# A Nanobody Against the Helices of a Cuniculiplasma TPR Protein

A helix-borne tyrosine is the landmark of this site on a TPR repeat-containing protein from Cuniculiplasma. It offers a nanobody both an aromatic ring to surround and a hydroxyl group for hydrogen bonding.

Target sequence: MGFLSLRRNRTKSAVVNLESENDRIEPYMVKVLEKDHEKRTMNYEKNSSLAYEYVSSSLILAEVYAKIGKMDDARKLLDSSKNEIDKIESVEKRNTMETLYGKVEKRIH

Starting nanobody: QVQLVESGGGLVQVGGSLRLSCVVSGSVSFIISIGWYRQAPGKRREMVADIFTFGITYYAGSVKGRFTISRDNAKKTSYLQMNNVKPEDTGVYYCRLGSFDSYWGQGTQVTVSS

Backbone model:
Amino acid sequence: MGFLSLRRNRTKSAVVNLESENDRIEPYMVKVLEKDHEKRTMNYEKNSSLAYEYVSSSLILAEVYAKIGKMDDARKLLDSSKNEIDKIESVEKRNTMETLYGKVEKRIH
Amino acid sequence: QVQLVESGGGLVQVGGSLRLSCVVSGSVSFIISIGWYRQAPGKRREMVADIFTFGITYYAGSVKGRFTISRDNAKKTSYLQMNNVKPEDTGVYYCRLGSFDSYWGQGTQVTVSS
Repeated sequence: MGFLSLRRNRTKSAVVNLESENDRIEPYMVKVLEKDHEKRTMNYEKNSSLAYEYVSSSLILAEVYAKIGKMDDARKLLDSSKNEIDKIESVEKRNTMETLYGKVEKRIH
Repeated sequence: QVQLVESGGGLVQVGGSLRLSCVVSGSVSFIISIGWYRQAPGKRREMVADIFTFGITYYAGSVKGRFTISRDNAKKTSYLQMNNVKPEDTGVYYCRLGSFDSYWGQGTQVTVSS
């Protein structure tokens, strides 16, 4: 999404509102993803083979926090997941998480 | 590329039932949830129901107890069972696939008549 598209979203009388609604993060999504991340964090603490589940929940929540302007919270999740990506055994899953990490990092910076 | 195709919309009488389907085609590397939204003329698009990959469902208060969302992972399909429909349920129903990005279907019209 380009910067010009975001600027158009400031006019209330245009179809541009469909784009801002398409990107809207609802409060229920935040709550559900927070609960899921908490659960996956607890599971990972008990079972070191669950790095993918932990990292994926962390990065998803970080992206959502960044989209709603909670940049410090997004940064914390990004940082806590950084060293755990290498512990994902599946090459395909690890590559996916590295890509997601990069997307979140870019959004925060 | 990912495509979402809704079906099952149409005319339904007040108190009746209708079942919507959303079929996902293409490859998505990571799915968070599949949900249903609706938009009535002159109103904002609103969430109706959402089902997350890990099994949690969420419903708008106005449809809770009347609508049921489900999914069939083998068919890559989400269903919205609409029971005891009311005039305020009239609108265009959109399927949304939540990944890192959001994907939307073209919508299917539901019209509740008295």

All structures here are predicted, and each swap's effect is inferred from those predictions rather than measured. Numbering runs sequentially along each chain, without an antibody scheme, and residues belong to the binder unless marked as the target's.

At the start, that tyrosine, target Y28, meets framework residues Y37 and M47 and CDR2 residues D50, F52 and Y58. In CDR1, F30 and I32 rest against target I60. In CDR3, F100 lies among target E63, L100, K103 and V104.

## CDR2 beside the target's tyrosine

Trial 1, F52W, ranks far worse than the starting design. F52 fits against target Y28, M29, V32 and L33, whereas the tryptophan variant cannot be placed reliably. Its larger ring system probably needs more room than this hydrophobic patch offers.

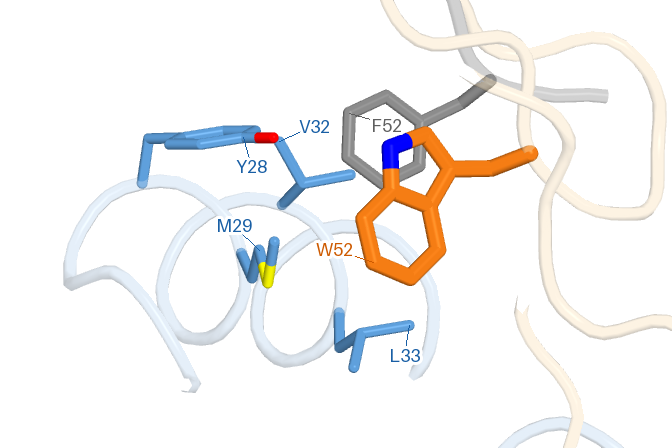
F52W beside target Y28, M29, V32 and L33, with the old side chain gray, the new one orange and target residues blue. Only one of the repeated predictions is pictured each time, with dashes for its possible hydrogen bonds; some don't hold up in repeat predictions, and the text doesn't count them.

## CDR3 and the target's lysines

Trial 2, S99G, ranks better and becomes the running best. Serine has no lasting contact, while the glycine backbone hydrogen-bonds to target K67. R96 also gains a bond to the backbone of target R24, F30 reaches target M97, and F100 reaches target I60. Glycine's flexibility may let the loop settle more comfortably.

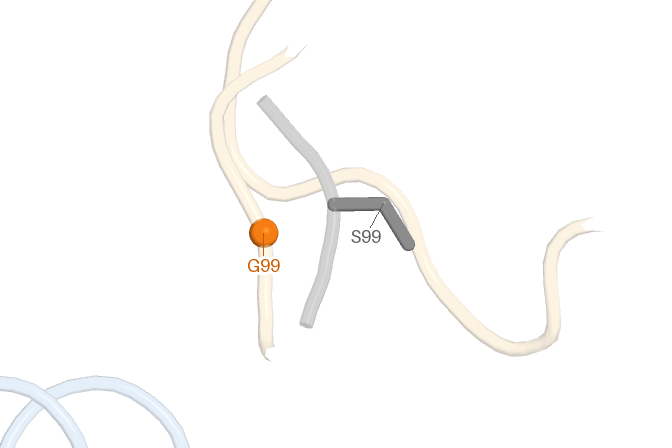
S99G, with no target residue near enough to be drawn.

In trial 3, S29L+F100E is expected to be a much weaker binder than the running best. S29 had hydrogen-bonded to target K103, and F100 had covered target I60, E63, L100 and V104; now no dependable pose emerges. Glutamate plausibly suits neither the hydrocarbon surface nor the negative charge of target E63, though either swap could contribute.

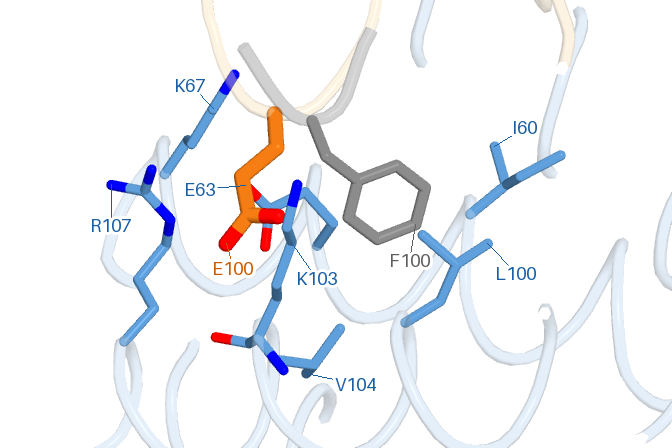
F100E laid onto the earlier pose, near target I60, E63, L100 and V104.

Trial 4, R96I+S102Y, underperforms badly in silico. Isoleucine cannot reproduce arginine's bond to the target R24 backbone, and Y102 only grazes target I25 and K67. The binder shifts, bringing F54 against target Y52 and S56 but parting I32 from target L33 and F100 from target I60. The gains apparently fail to offset the losses.

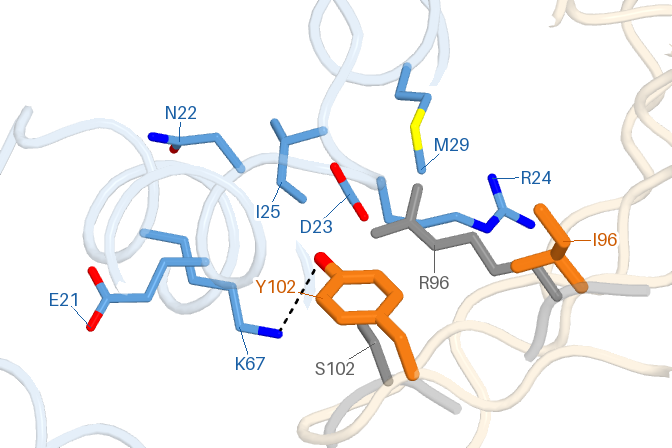
R96I+S102Y near target N22, D23, R24, I25 and K67.

## The aromatic side chains across the loops

Predicted affinity is far lower in trial 5, F30Y+F54V. In the running best, F30 touches target I60, M97 and L100, and F54 leans on target D36 and R40. The variant has no trustworthy placement. A hydroxyl in a hydrophobic spot and valine's shorter reach are both possible causes.

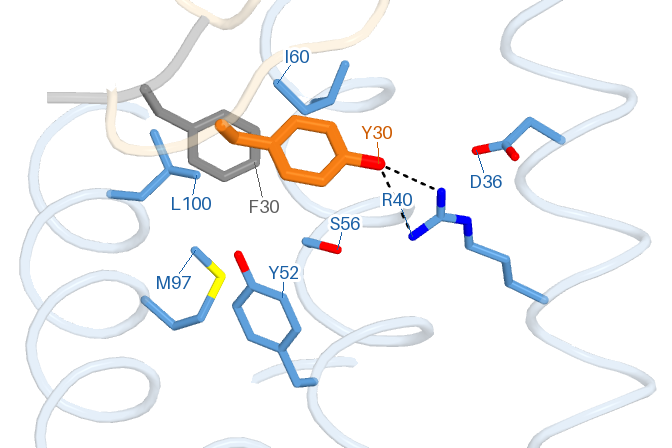
F30Y, shown with target residues including I60, M97 and L100.

Trial 6, Y58Q+G99R, ranks far worse. It removes a ring from target Y28 and adds bulk where glycine bonds to target K67, leaving no convincing pose. Lost aromatic contact, a crowded loop or both could be responsible.

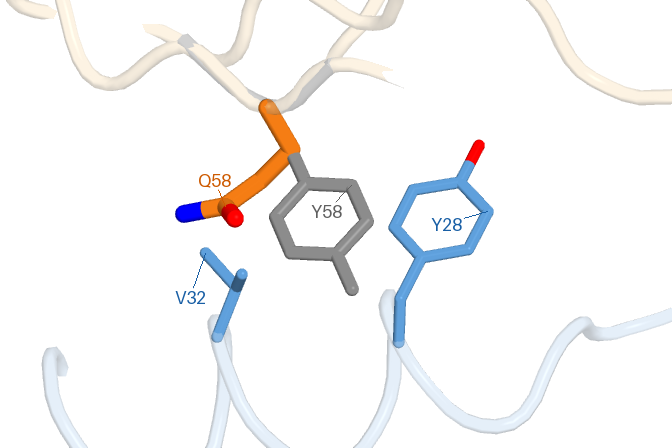
Y58Q laid onto the earlier pose, beside target Y28 and V32.

In trial 7, S29N+F100L is predicted to be harmful. N29 loses serine's bond to target K103. The leucine meets target E63, L100 and K103, and its backbone bonds to target K67, but it misses target I60 and V104. F30 also trades target I60 for T96. Leucine may cover this surface less fully than a flat ring does.

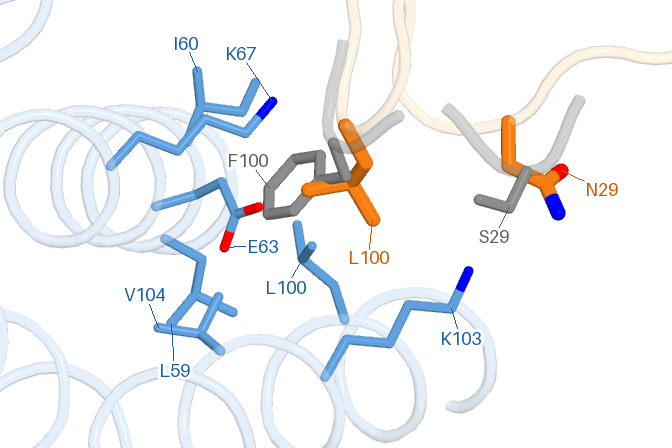
S29N+F100L near target I60, E63, K67, L100, K103 and V104.

Trial 8, F30G+F100L, underperforms by a wide margin in silico. Both rings that touched target I60 and L100 are gone, and the binder's position becomes uncertain. Since trial 7 shares F100L, the steeper fall suggests that stripping position 30 costs more than S29N does.

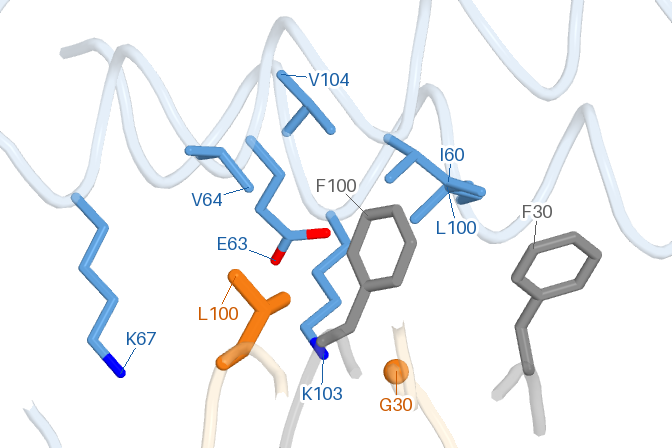
F30G+F100L with target I60, E63, V64, L100 and V104.

## Around target I60 and the D23 loop

Trial 9, T53P+D101R, outperforms the running best in silico, and both swaps are carried forward alongside S99G. Proline touches target I60, where threonine had no stable partner. R101 gives up aspartate's salt bridge to target K103 and merely brushes target D23 and K67.

The pose moves: F30 gains target E63, I32 gains target V64 and F54 gains target E53. Meanwhile, F30 leaves target M97, I32 leaves target L33 and R96 releases target R24. The benefit may come from this overall reseating, and neither swap can claim it alone.

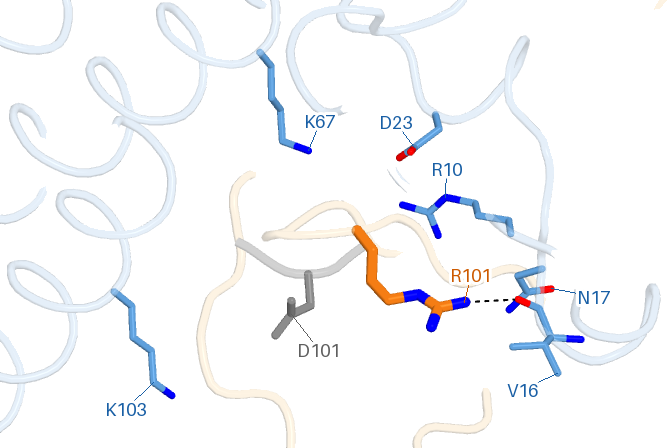
D101R with target R10, V16, N17, D23, K67 and K103.

Against this new running best, trial 10, F100L+Y103F, ranks far worse. Leucine retains target E63 and the backbone bond to target K67, but loses the ring's contacts with target K103, V104 and R107. I32 also leaves target V64. Position 103 makes no steady contact either way, so suspicion falls on F100L, although an indirect effect of Y103F remains possible.

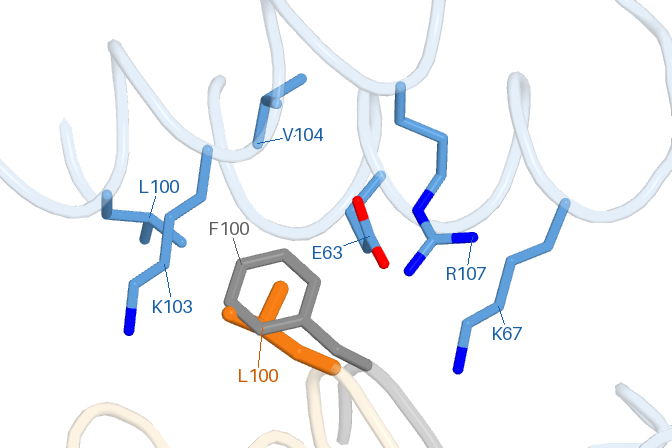
F100L among target E63, K67, L100, K103, V104 and R107.

Trial 11, F30Y+I31H, is predicted to be very harmful. Y30 keeps target I60 and L100 but loses target E63, and I32 slips off target V64. Position 31 only skims target I60 before and after. Both swaps add polarity near hydrocarbon side chains, which may explain the cost.

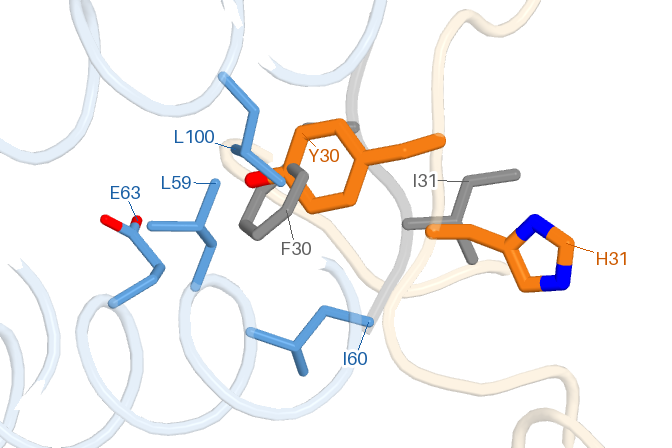
F30Y+I31H beside target L59, I60, E63 and L100.

With F30L+S102T in trial 12, predicted affinity is higher, and the pair joins the running best. L30 preserves the contacts with target I60, E63 and L100, while S29 now rests against target K103 and I32 against target K67. The smaller leucine may let CDR1 draw closer. T102 keeps a backbone bond to target D23, drops serine's other contacts there and bonds to the target N22 backbone, so it could also contribute.

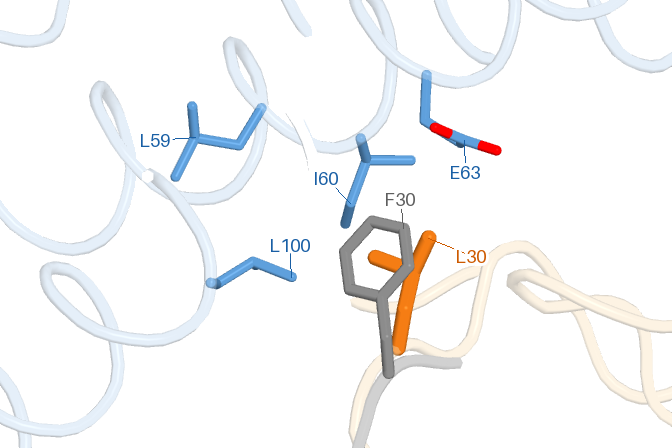
F30L beside target L59, I60, E63 and L100.

Trial 13, L30F+R101D, is expected to give a much weaker binder. The restored F30 lacks target E63, and S29, I32 and F54 lose target K103, K67 and S56, respectively. D101 loses arginine's faint contact with target E19 and D23 without recovering its old salt bridge. This double reversal suggests that L30, R101 or both matter.

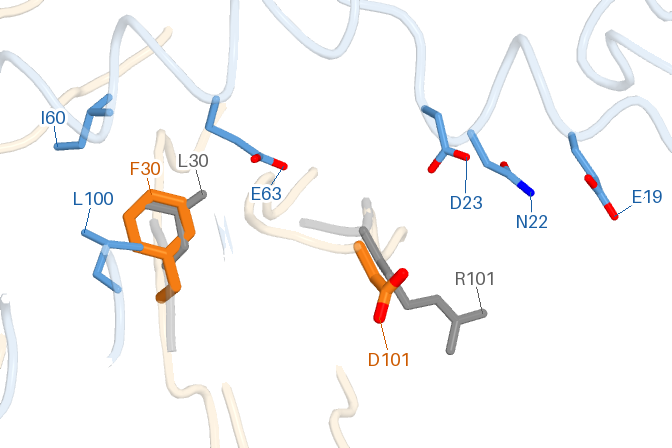
L30F+R101D with target E19, N22, D23, I60, E63 and L100.

## The rings over target Y28 and V32

In trial 14, F52Y+Y58H ranks far worse. Both original rings lie against target Y28 and V32, and their replacements yield no reliable pose. Together with trial 1, this hints at a patch sensitive to size and polarity, though the present swaps cannot be separated.

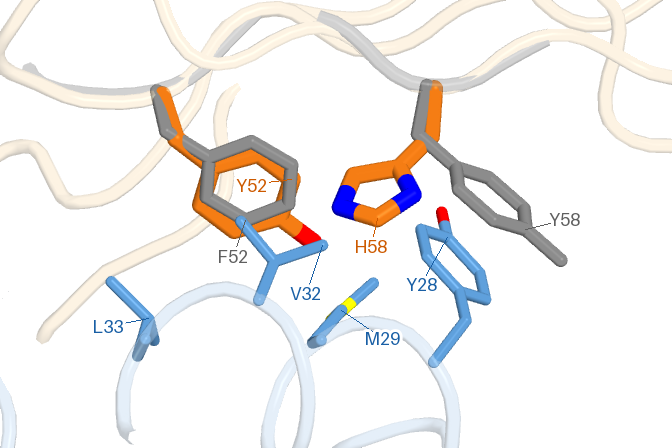
F52Y+Y58H laid onto the earlier pose, beside target Y28, M29, V32 and L33.

## The target helices bearing E63 and K103

Trial 15, L30G+G99A, underperforms heavily in silico. G30 retains only a trace of contact with target L100. S29, I32 and F100 also lose target K103, K67 and R107, respectively. Because A99 preserves the backbone bond to target K67, the missing leucine is the likelier cause.

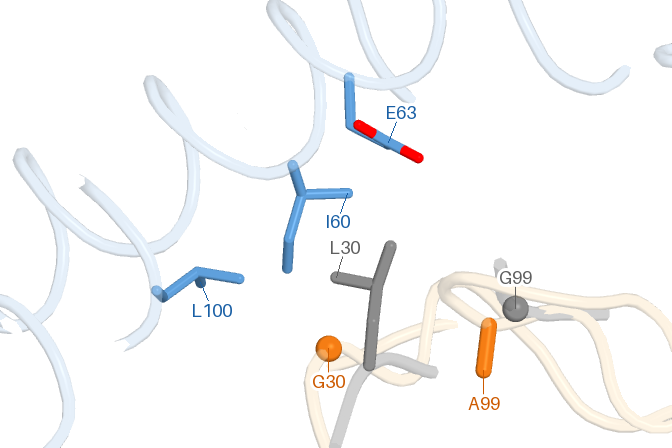
L30G+G99A near target I60, E63 and L100.

Trial 16, F100R, lowers predicted affinity. Arginine forms a salt bridge with target E63, but abandons target L100 and V104 and brings its positive charge close to target R107. The new ion pair seems insufficient to repay the lost hydrophobic contact and likely repulsion.

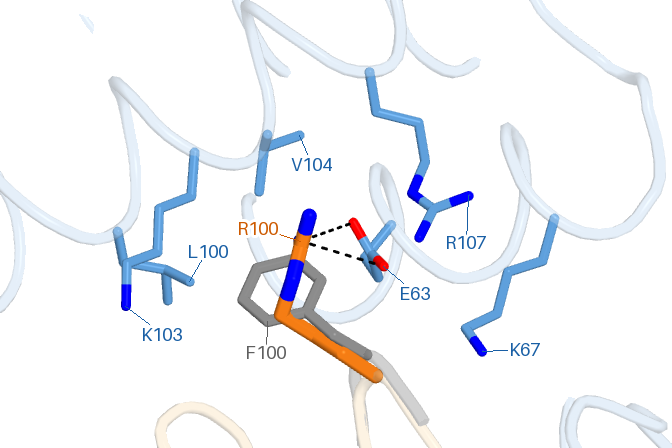
F100R among target E63, K67, L100, K103, V104 and R107.

Trial 17, S29D+P53M, ranks worse. D29 gains a salt bridge to target K103, and M53 reaches target S56 as well as I60. However, L30 loses target E63, and I32 exchanges target V64 and K67 for L33. Attractive local additions may come at the expense of CDR1's seating.

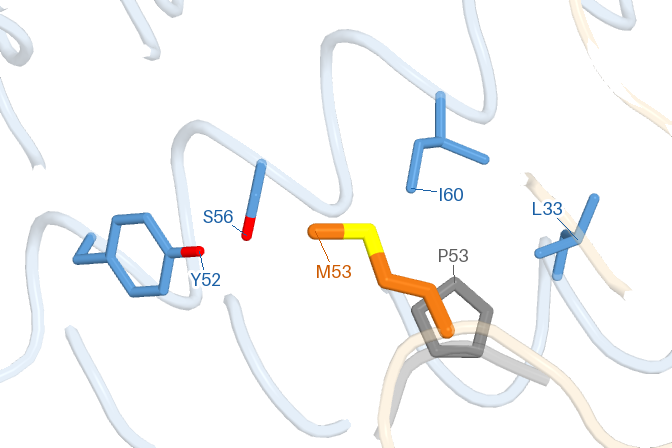
P53M near target L33, Y52, S56 and I60.

## The whole interface

The best design comes from trial 12. It carries F30L+T53P+S99G+D101R+S102T, ranks far better than the start and has a confidently predicted interface.

Final sequence: QVQLVESGGGLVQVGGSLRLSCVVSGSVSLIISIGWYRQAPGKRREMVADIFPFGITYYAGSVKGRFTISRDNAKKTSYLQMNNVKPEDTGVYYCRLGGFRTYWGQGTQVTVSS

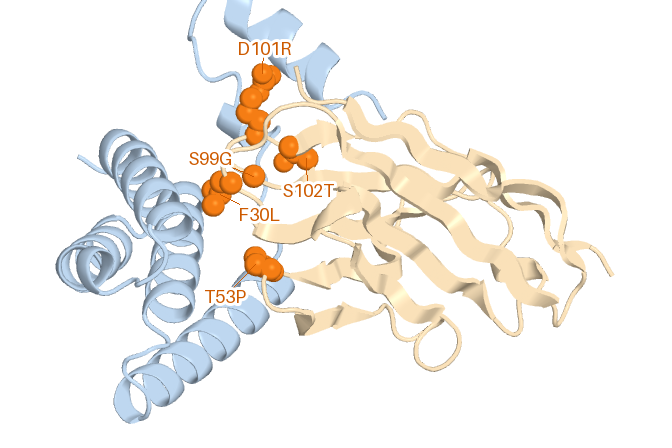
The final complex, with the target pale blue, the binder pale orange and side chains that differ from the start as orange spheres.

Around target Y28, the predictions favor keeping the F52 and Y58 rings, accompanied by M47 and a hydrogen bond from D50. Along the target's I60 helix, they favor the nonpolar set of L30, I32, P53 and F54, with a small serine at position 29 beside target K103.

In CDR3, they favor glycine at 99, whose backbone meets target K67, and phenylalanine at 100, spanning target E63, L100, K103, V104 and R107. R101 and T102 complete the preferred loop near target D23, although each arrived with a partner swap.

They disfavor tryptophan at 52 and arginine at 100. Paired swaps also caution against glycine or tyrosine at 30, leucine or glutamate at 100, and more polar residues at 52 and 58. On this surface, well-fitted hydrophobic contact and backbone hydrogen bonds appear to count for more than an added salt bridge.